# Shaping a nanobody against a LuxR family transcriptional regulator

The target is a LuxR family transcriptional regulator: MNRRKELQEQYKEIKIEAGIYEVRNLPEQKVWVTSTPNLRTINGSLFSLEMGSFIHRELQADWTRLGKDQFEVNILEVLKPLENPYERIKDKLQDKEEEWIERFRSEGMNLYLPLQKNTSV

The starting nanobody, numbered sequentially along its chain: QLQLQESGPGLVKPSETLSLTCTVSGGSVNDFRYINGWIRQPPGKGLEWIGHIFFFGAKLYEPSLENRVTISVDTSKNQFSLKLSSVTAADTAVYYCARETNDGVIEHRGQGTLVTVSS

The predicted pose of the binder on its target:
């Protein structure tokens, strides 16, 4: 039996965690708030920022100009498993992202614009 | 050829802190393509995820362990570590350090080290 495959199959039973995170420009006190169905993808987004290829143009420009050491990345919230069988994770993520955006806005934070959301039904 | 090796005491007394180190060779501990983490397998049970640390330094822990666990990185030694405080017999397990892709596939892991919590 392939031990690596056996462990990977057991590991698939562990839930992938969805959540909300921030990328914070420290010198300019400006925050990008976003969500993901898989928090493990944050590393990939940071790699894109380092390579100059991130889709968020304003954030990319600031990252390139200031350098990674002037930014802080934090996980703001990890979503609990859905309790309502009629609720989708995508909708929950959108709701939670907006809650965090409004919280920061009410605190007077300068925010990067959110990425365009998929508007298809 | 990347290798991960766990090290640390195999026996820990109840209420004390379990402390393990994973040494990375053949690659860098700090690599944006991977997430470093810890998993364990208690006797007769399946794998349990303990937590992981991202390239940028943020940490995500299993909620039931969150108050007792710390994962850290020492880039100068090319290592990452696990500390689990206030251990009980329920923490007896084979502990693995692991390096997974950003998609959650375990690409590398150590051989595992048995840690027994016993008086």
């Amino acid at each position: 039996m392939n031990r690596r495959k056996e462990l990977q199959e057991q590991y698939k039973e562990i839930k992938i965690e969805a959540g909300i995170y921030e990328v914070r420009n420290l010198p300019e006190q400006k925050v990008w708030v976003t969500s993901t169905p898989n928090l493990r993808t944050i590393n990939g987004s940071l790699f894109s920022l380092e390579m100059g290829s991130f889709i968020h143009r304003e954030l990319q420009a600031d990252w390139t100009r200031l350098g990674k050491d002037q930014f802080e990345v934090n996980i703001l919230e990890v979503l609990k498993p859905l309790e309502n069988p009629y609720e989708r994770i995508k909708d929950k993520l959108q709701d939670k992202e907006e809650e965090w955006i409004e919280r920061f806005r009410s605190e007077g934070m300068n925010l990067y614009l959110p990425l365009q959301k998929n508007t298809s039904v | 050829q990347l290798q991960l090796q766990e090290s640390g005491p195999g026996l820990v007394k109840p209420s004390e802190t379990l402390s393990l180190t994973c040494t990375v060779s053949g690659g860098s501990v700090n690599d944006f393509r991977y997430i470093n983490g810890w998993i364990r397998q208690p006797p007769g049970k399946g794998l349990e995820w303990i937590g992981h640390i991202f390239f940028f330094g943020a940490k995500l822990y299993e909620p039931s362990l969150e108050n007792r666990v710390t994962i850290s990185v020492d880039t100068s030694k090319n290592q990452f570590s696990l500390k689990l405080s206030s251990v009980t017999a329920a923490d007896t397990a084979v502990y693995y350090c692991a390096r997974e892709t950003n998609d959650g596939v375990i690409e590398h892991r150590g051989q595992g080290t048995l840690v027994t919590v016993s008086s």

All structures and effects on binding here are computed, reflecting a model's judgment of the interface rather than any measurement.

## CDR1 and CDR2 around target Asn43

Q: Step 1 is I35T+F55Y. Binder Ile35, in CDR1, rests against target Arg40, and binder Phe55, in CDR2, makes a backbone hydrogen bond with target Asn43. Would these mutations make the binder better?

A: Probably, yes, and by a large predicted margin. Thr35 hydrogen-bonds to target Asn43, while Tyr55 keeps the backbone bond, leans on that asparagine and hydrogen-bonds to target Glu50. The pose shifts, and CDR3 trades contacts with target Gln8 and Tyr11 for others, including backbone bonds to Asn38 and Arg40. The added hydroxyls plausibly suit this polar patch, though neither is tested alone. Both mutations carry forward in the new running best.

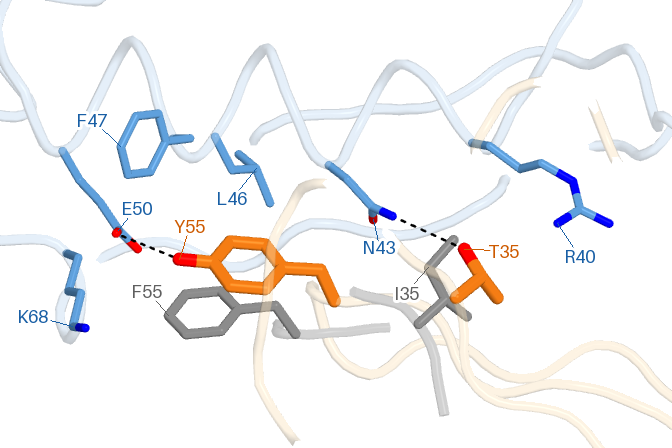
I35T+F55Y near target Arg40, Asn43 and Glu50, with old side chains in gray, new ones in orange and target residues in blue. Only one of the repeated predictions is pictured each time, with dashes for its possible hydrogen bonds; a bond that most other predictions lack is treated as absent in the text.

## The loops around target Arg40 and Phe47

Q: Step 2 is E100D+V105L, both in CDR3. Binder Glu100 lies against target Ile14 and Arg40 and forms a salt bridge with the arginine; binder Val105 has no consistent partner. What is the predicted consequence for binding?

A: Decline. Asp100 keeps the salt bridge but loses the packing, Leu105 finds no lasting contact, and binder Thr35 loses its bond to target Asn43. Aspartate is one carbon shorter, so reaching the same charge may pull the loops out of position.

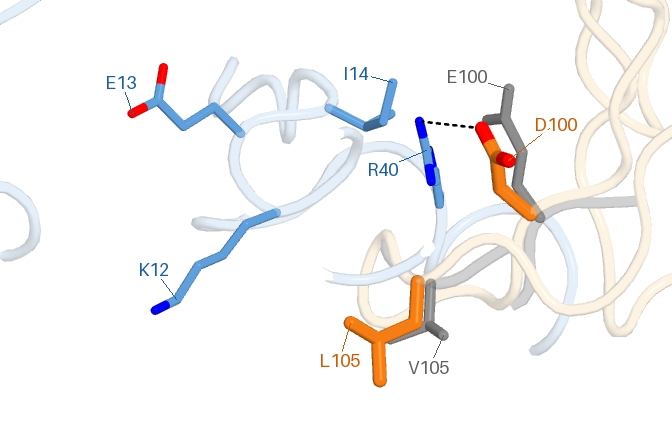
E100D+V105L beside target Lys12, Glu13, Ile14 and Arg40.

Q: Step 3 is F32I+H52P. Binder Phe32, in CDR1, sits against target Asn43 and Phe47, while binder His52, in CDR2, only grazes target Glu17 and Arg40. Would this variant bind more weakly than the running best, or more strongly?

A: Much more weakly, the prediction says. The model cannot place the binder reliably, so there are no new contacts to read. Isoleucine removes an aromatic pairing and proline may distort CDR2; either could be responsible.

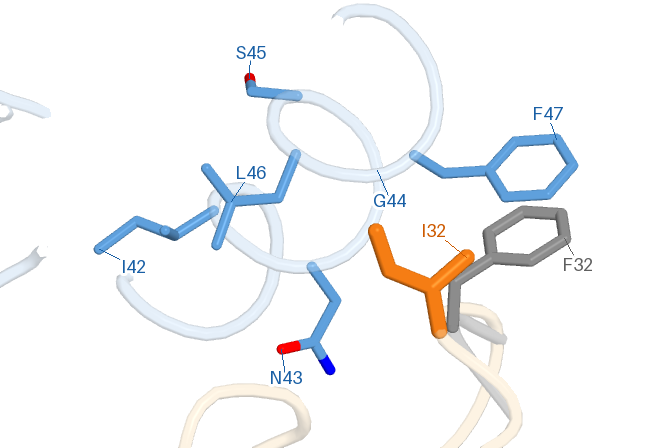
F32I laid onto the earlier design's pose, near target Asn43, Leu46 and Phe47.

Q: Step 4 is F54L+G104L. Binder Phe54, in CDR2, nestles among target Leu39, Arg40 and Ile75, and binder Gly104, in CDR3, brushes target Ile14, Ile16 and Arg40. True or false: the pair would cost some binding.

A: True, and the predicted loss is large. No dependable pose emerges. Leucine may fill the ring's space poorly, or a side chain at position 104 may crowd a loop that relies on glycine's flexibility.

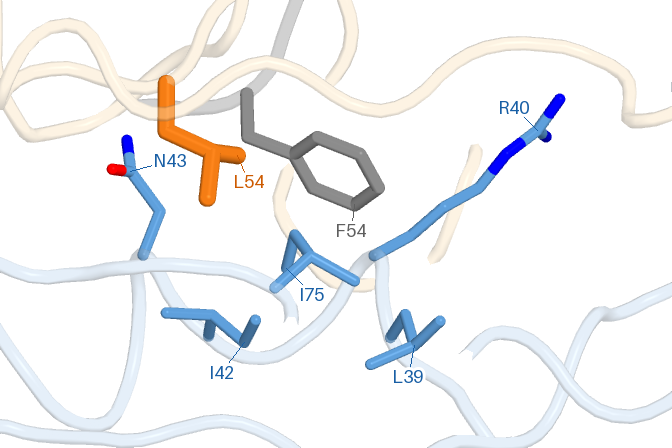
F54L among target Leu39, Arg40 and Ile75.

Q: Step 5 is F32L+E100R+G104F. The binder's Phe32 meets target Asn43 and Phe47, its Glu100 pairs with target Arg40, and its Gly104 skims the surface nearby. Would this make a better binder?

A: Probably not; it looks far worse, and its placement is uncertain. Arg100 would put a positive charge beside target Arg40, so repulsion is a reasonable suspect, although the other two mutations may also contribute.

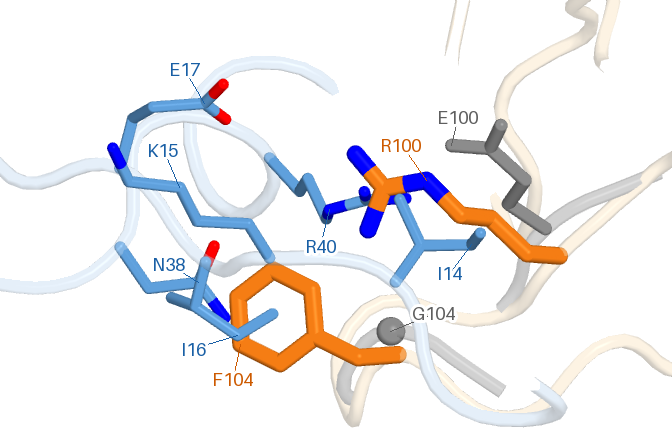
E100R+G104F laid onto the earlier design's pose, near target Ile14, Ile16 and Arg40.

## CDR2 and the patch around target Ile75

Q: Step 6 is L60Y+T101E+G104N. Binder Leu60, in CDR2, contacts target Glu17, Ile75 and Val78. In CDR3, Thr101 makes a backbone hydrogen bond with target Arg40, which Gly104 lightly touches. What verdict describes the predicted effect on binding?

A: Decline, and a steep one. Without a trustworthy pose, contacts cannot explain it. Tyrosine may be too bulky for the leucine's place, or the CDR3 mutations may reshape their loop.

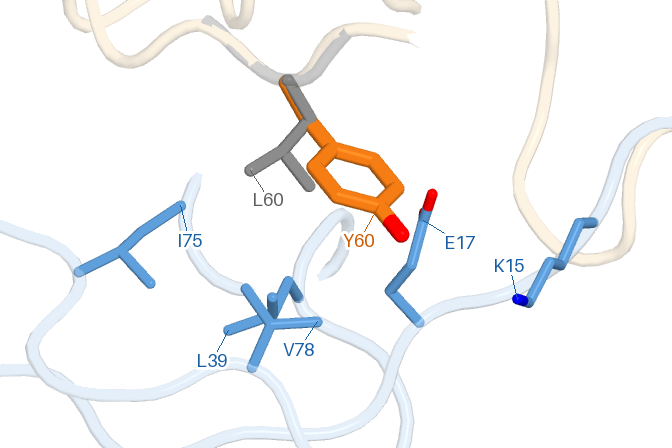
L60Y laid onto the earlier design's pose, beside target Glu17, Ile75 and Val78.

Q: Step 7 is F32Y+F56L+N102D. Binder Phe32 touches target Asn43 and Phe47; binder Phe56, in CDR2, sits among target Ile42, Leu46, Val73 and Ile75. In CDR3, Asn102 has a backbone bond to target Asn38 and rests on target Arg40. Is the variant weaker or stronger than the running best?

A: Far weaker, by prediction. Tyr32 still meets target Phe47 and makes a backbone bond to target Asn43, and Asp102 keeps its predecessor's contacts. Leu56, however, reaches only target Leu46 and Lys68, and binder Thr35 loses its hydrogen bond. Poorer filling of the hydrophobic patch seems the likeliest cause.

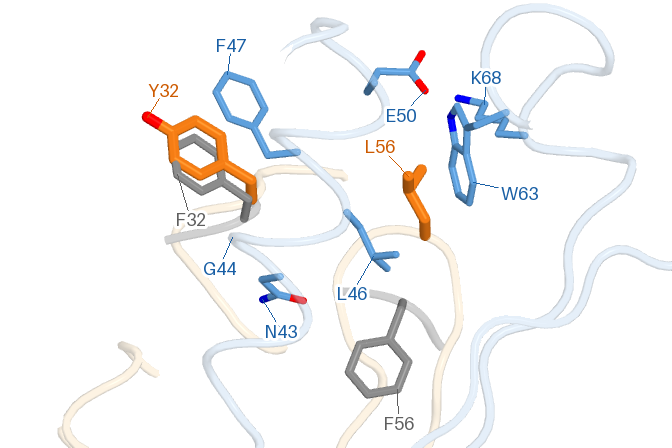
F32Y+F56L near target Asn43, Leu46, Phe47 and Lys68.

Q: Step 8 is F54R+L60F. Binder Phe54 and Leu60 share target Ile75, the first also touching target Leu39 and Arg40, the second target Glu17 and Val78. True or false: binding would suffer.

A: True, heavily so in the model, which settles on no reliable arrangement. Arg54 would bring a positive charge between hydrophobic side chains and target Arg40, and Phe60 may overfill its site.

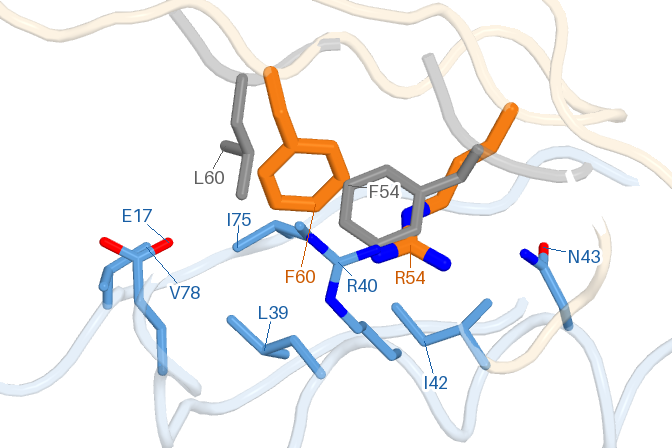
F54R+L60F with target Leu39, Arg40, Ile75 and Val78.

Q: Step 9 is F54D+F56M+L60M. The binder's Phe54, Phe56 and Leu60 together cover target Leu39, Ile42, Leu46, Val73, Ile75 and Val78. Would these replacements improve the binder?

A: Probably not; it looks much worse, with no convincing pose. Burying aspartate is generally costly, and flexible methionines may fit less snugly than the residues they replace. The three effects cannot be separated.

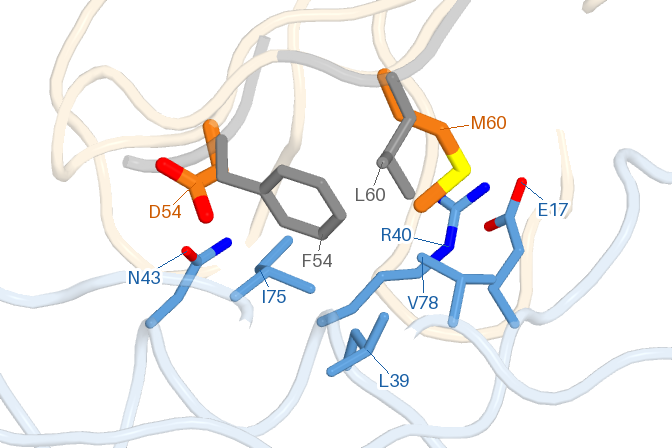
F54D+L60M laid onto the earlier design's pose, near target Leu39, Arg40, Ile75 and Val78.

## CDR3 along target Ile14 and Arg40

Q: Step 10 is F32L+V105W+I106E. Binder Phe32 lies against target Asn43 and Phe47. In CDR3, Val105 has no regular contact and Ile106 touches target Ile14. What is expected for binding?

A: Decline. The pose shifts: Leu32 meets target Leu46 and Glu50, Trp105 meets target Tyr11, and Glu106 meets target Arg4 and Gln8. Meanwhile, the binder loses Thr35's bond and Tyr55's packing at target Asn43, along with Phe54's contact with target Arg40. The new contacts apparently fail to repay those central losses.

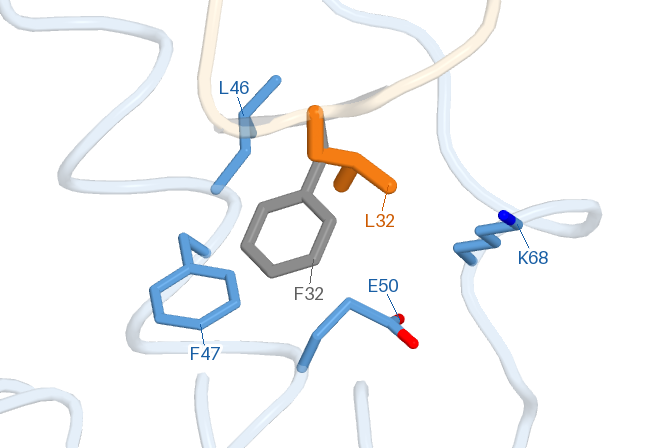
F32L near target Leu46, Phe47 and Glu50, with the old binder laid onto the new pose.

Q: Step 11 is E100L+V105A. Binder Glu100 touches target Ile14 and forms the salt bridge with target Arg40, while binder Val105 holds nothing steadily. Should we expect weaker binding or stronger?

A: Much weaker, the model predicts. Leu100 keeps the contact with target Ile14, but target Arg40 loses both the salt bridge and its backbone bond with binder Thr101. Ala105 remains unengaged, so position 100 is the likelier cause.

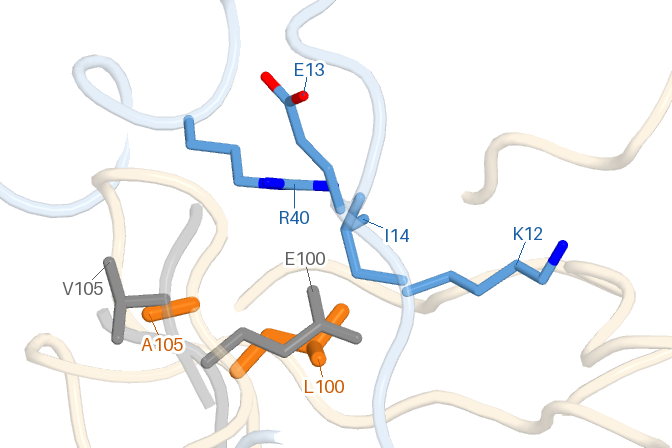
E100L+V105A beside target Glu13, Ile14 and Arg40.

Q: Step 12 is E100P+N102S. Binder Glu100 and Asn102 both lie against target Arg40, the first forming the salt bridge and the second also making a backbone bond with target Asn38. True or false: the binder would give up some binding.

A: True, binding is predicted to fall. Ser102 preserves the asparagine's contacts, but Pro100 hardly reaches target Arg40. Binder Thr35 and Thr101 lose their hydrogen bonds, and binder Ile106 leaves target Ile14. The missing charge probably matters, though the contacts do not explain why this variant suffers less than the one with Leu100.

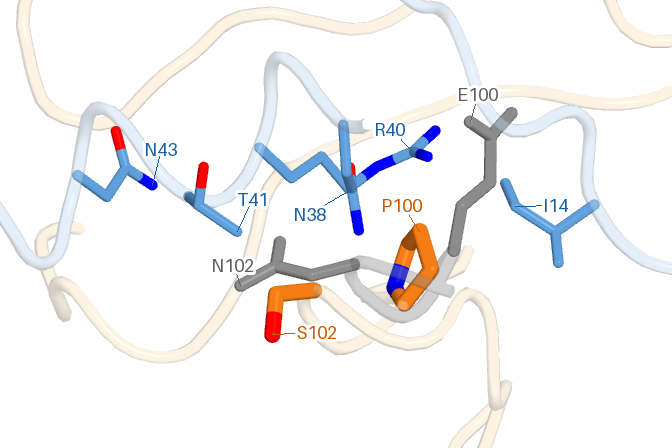
E100P+N102S near target Ile14, Asn38 and Arg40.

Q: Step 13 is E100L+V105T+I106L. Binder Glu100 pairs with target Arg40 and, like binder Ile106, touches target Ile14; binder Val105 lacks a steady partner. Would this combination help?

A: Probably not; it looks far worse. Leu100 stays on target Ile14, Thr105 grazes target Tyr11, and Leu106 reaches target Leu7. New hydrogen bonds join binder Asn102 to target Asn43 and binder Arg109 to target Gln10. Yet the salt bridge and Thr101's backbone bond again disappear, suggesting that the hold on target Arg40 is hard to replace.

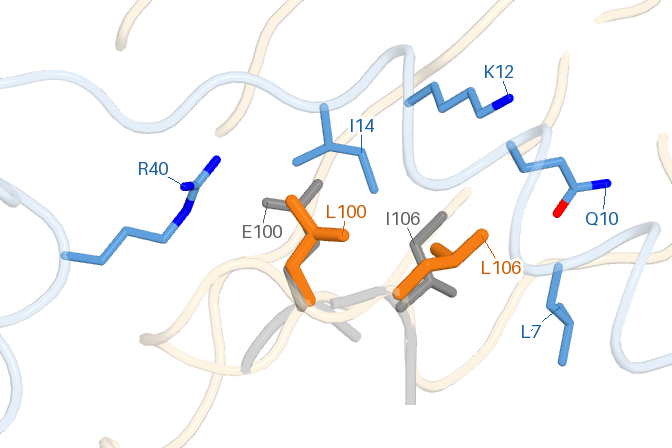
E100L+I106L with target Leu7, Gln10, Ile14 and Arg40.

## The loops facing target Asn38 through Phe47

Q: Step 14 is F56I+E100A. Binder Phe56 covers target Ile42, Leu46, Val73 and Ile75, and binder Glu100 balances the charge of target Arg40. Which verdict sums up the modelled change in binding?

A: Decline, by a wide margin. The pose is too uncertain to interpret, but removing a large ring and a charge partner plausibly loosens two anchors at once.

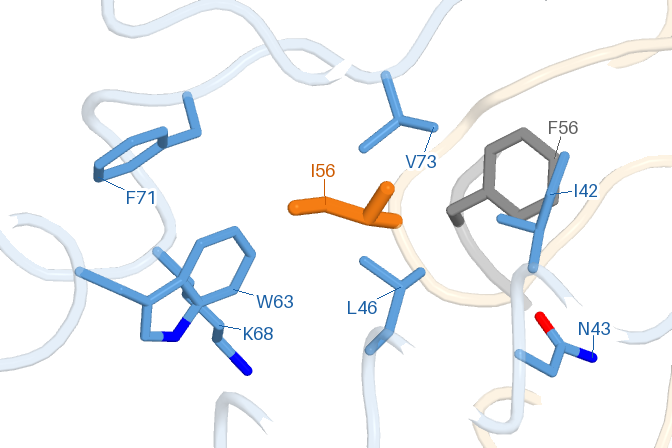
F56I among target Ile42, Leu46 and Val73.

Q: Step 15 is F56R+N102F+D103I. Binder Phe56 occupies that same hydrophobic patch. In CDR3, Asn102 contacts target Asn38 and Arg40, and Asp103 just reaches target Ile16. Weaker than the running best, or stronger?

A: Far weaker, as computed, and with no credible pose. Arginine is probably a poor match for the patch, and two greasy side chains may not suit this polar stretch of CDR3.

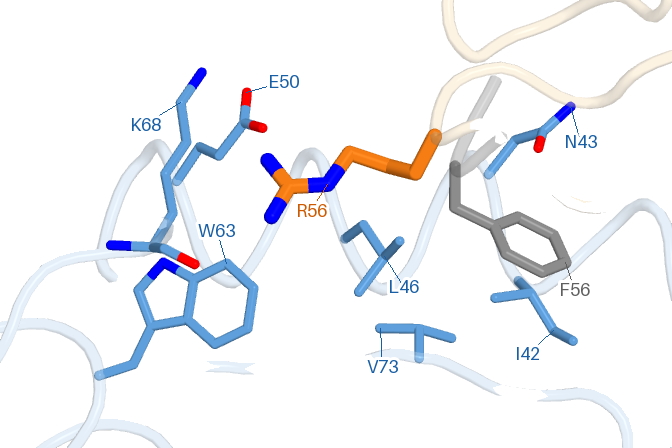
F56R laid onto the earlier design's pose, near target Ile42, Leu46, Lys68 and Val73.

Q: Step 16 is F32Y+N102D+D103E. Binder Phe32 rests on target Asn43 and Phe47, binder Asn102 engages target Asn38 and Arg40, and binder Asp103 brushes target Ile16. True or false: these mutations would cost some binding.

A: False; the binder is predicted to gain, and all three carry forward in the new running best. Tyr32, Asp102 and Glu103 keep their predecessors' contacts, while binder Glu100 stops packing against target Arg40 but retains the salt bridge. The contacts do not explain the gain, though extra negative charge near that arginine may help. Because step 7 shares F32Y+N102D, F56L now looks even more likely to have caused that decline.

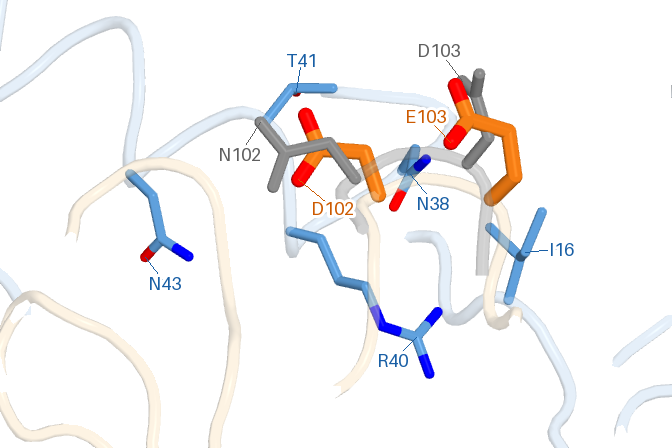
N102D+D103E near target Ile16, Asn38 and Arg40.

## The interface as a whole

The overall best design comes from step 16. It carries F32Y+I35T+F55Y+N102D+D103E, has a confidently modelled interface and is predicted to bind far better than the start.

Its sequence: QLQLQESGPGLVKPSETLSLTCTVSGGSVNDYRYTNGWIRQPPGKGLEWIGHIFYFGAKLYEPSLENRVTISVDTSKNQFSLKLSSVTAADTAVYYCARETDEGVIEHRGQGTLVTVSS

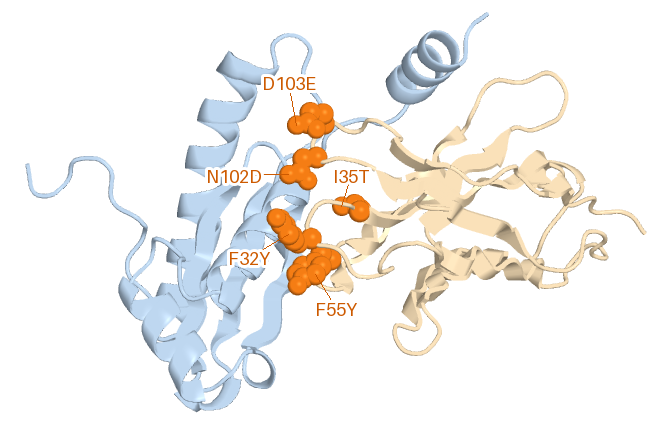
The whole final complex, with the target in pale blue, the binder in pale orange and side chains that differ from the start as orange spheres.

What does this target want from a binder? The predictions favor a hydrophobic CDR2 face, with Phe54, Phe56 and Leu60 covering the patch around target Ile75. Beside it, they favor an aromatic ring at binder position 32 against target Phe47, and hydroxyl-bearing residues at 35 and 55 to hydrogen-bond with target Asn43 and Glu50. In CDR3, they favor an acidic loop around target Arg40, with Glu100 making the salt bridge and Asp102 alongside.

The predictions argue against shrinking or charging the rings at binder positions 54 and 56, putting an aromatic at 60, replacing Gly104, or exchanging Glu100 even for aspartate. They also disfavor trading contacts at target Arg40 and Asn43 for new ones at the edge. Since every step changes several residues together, each preference for a single position remains an inference.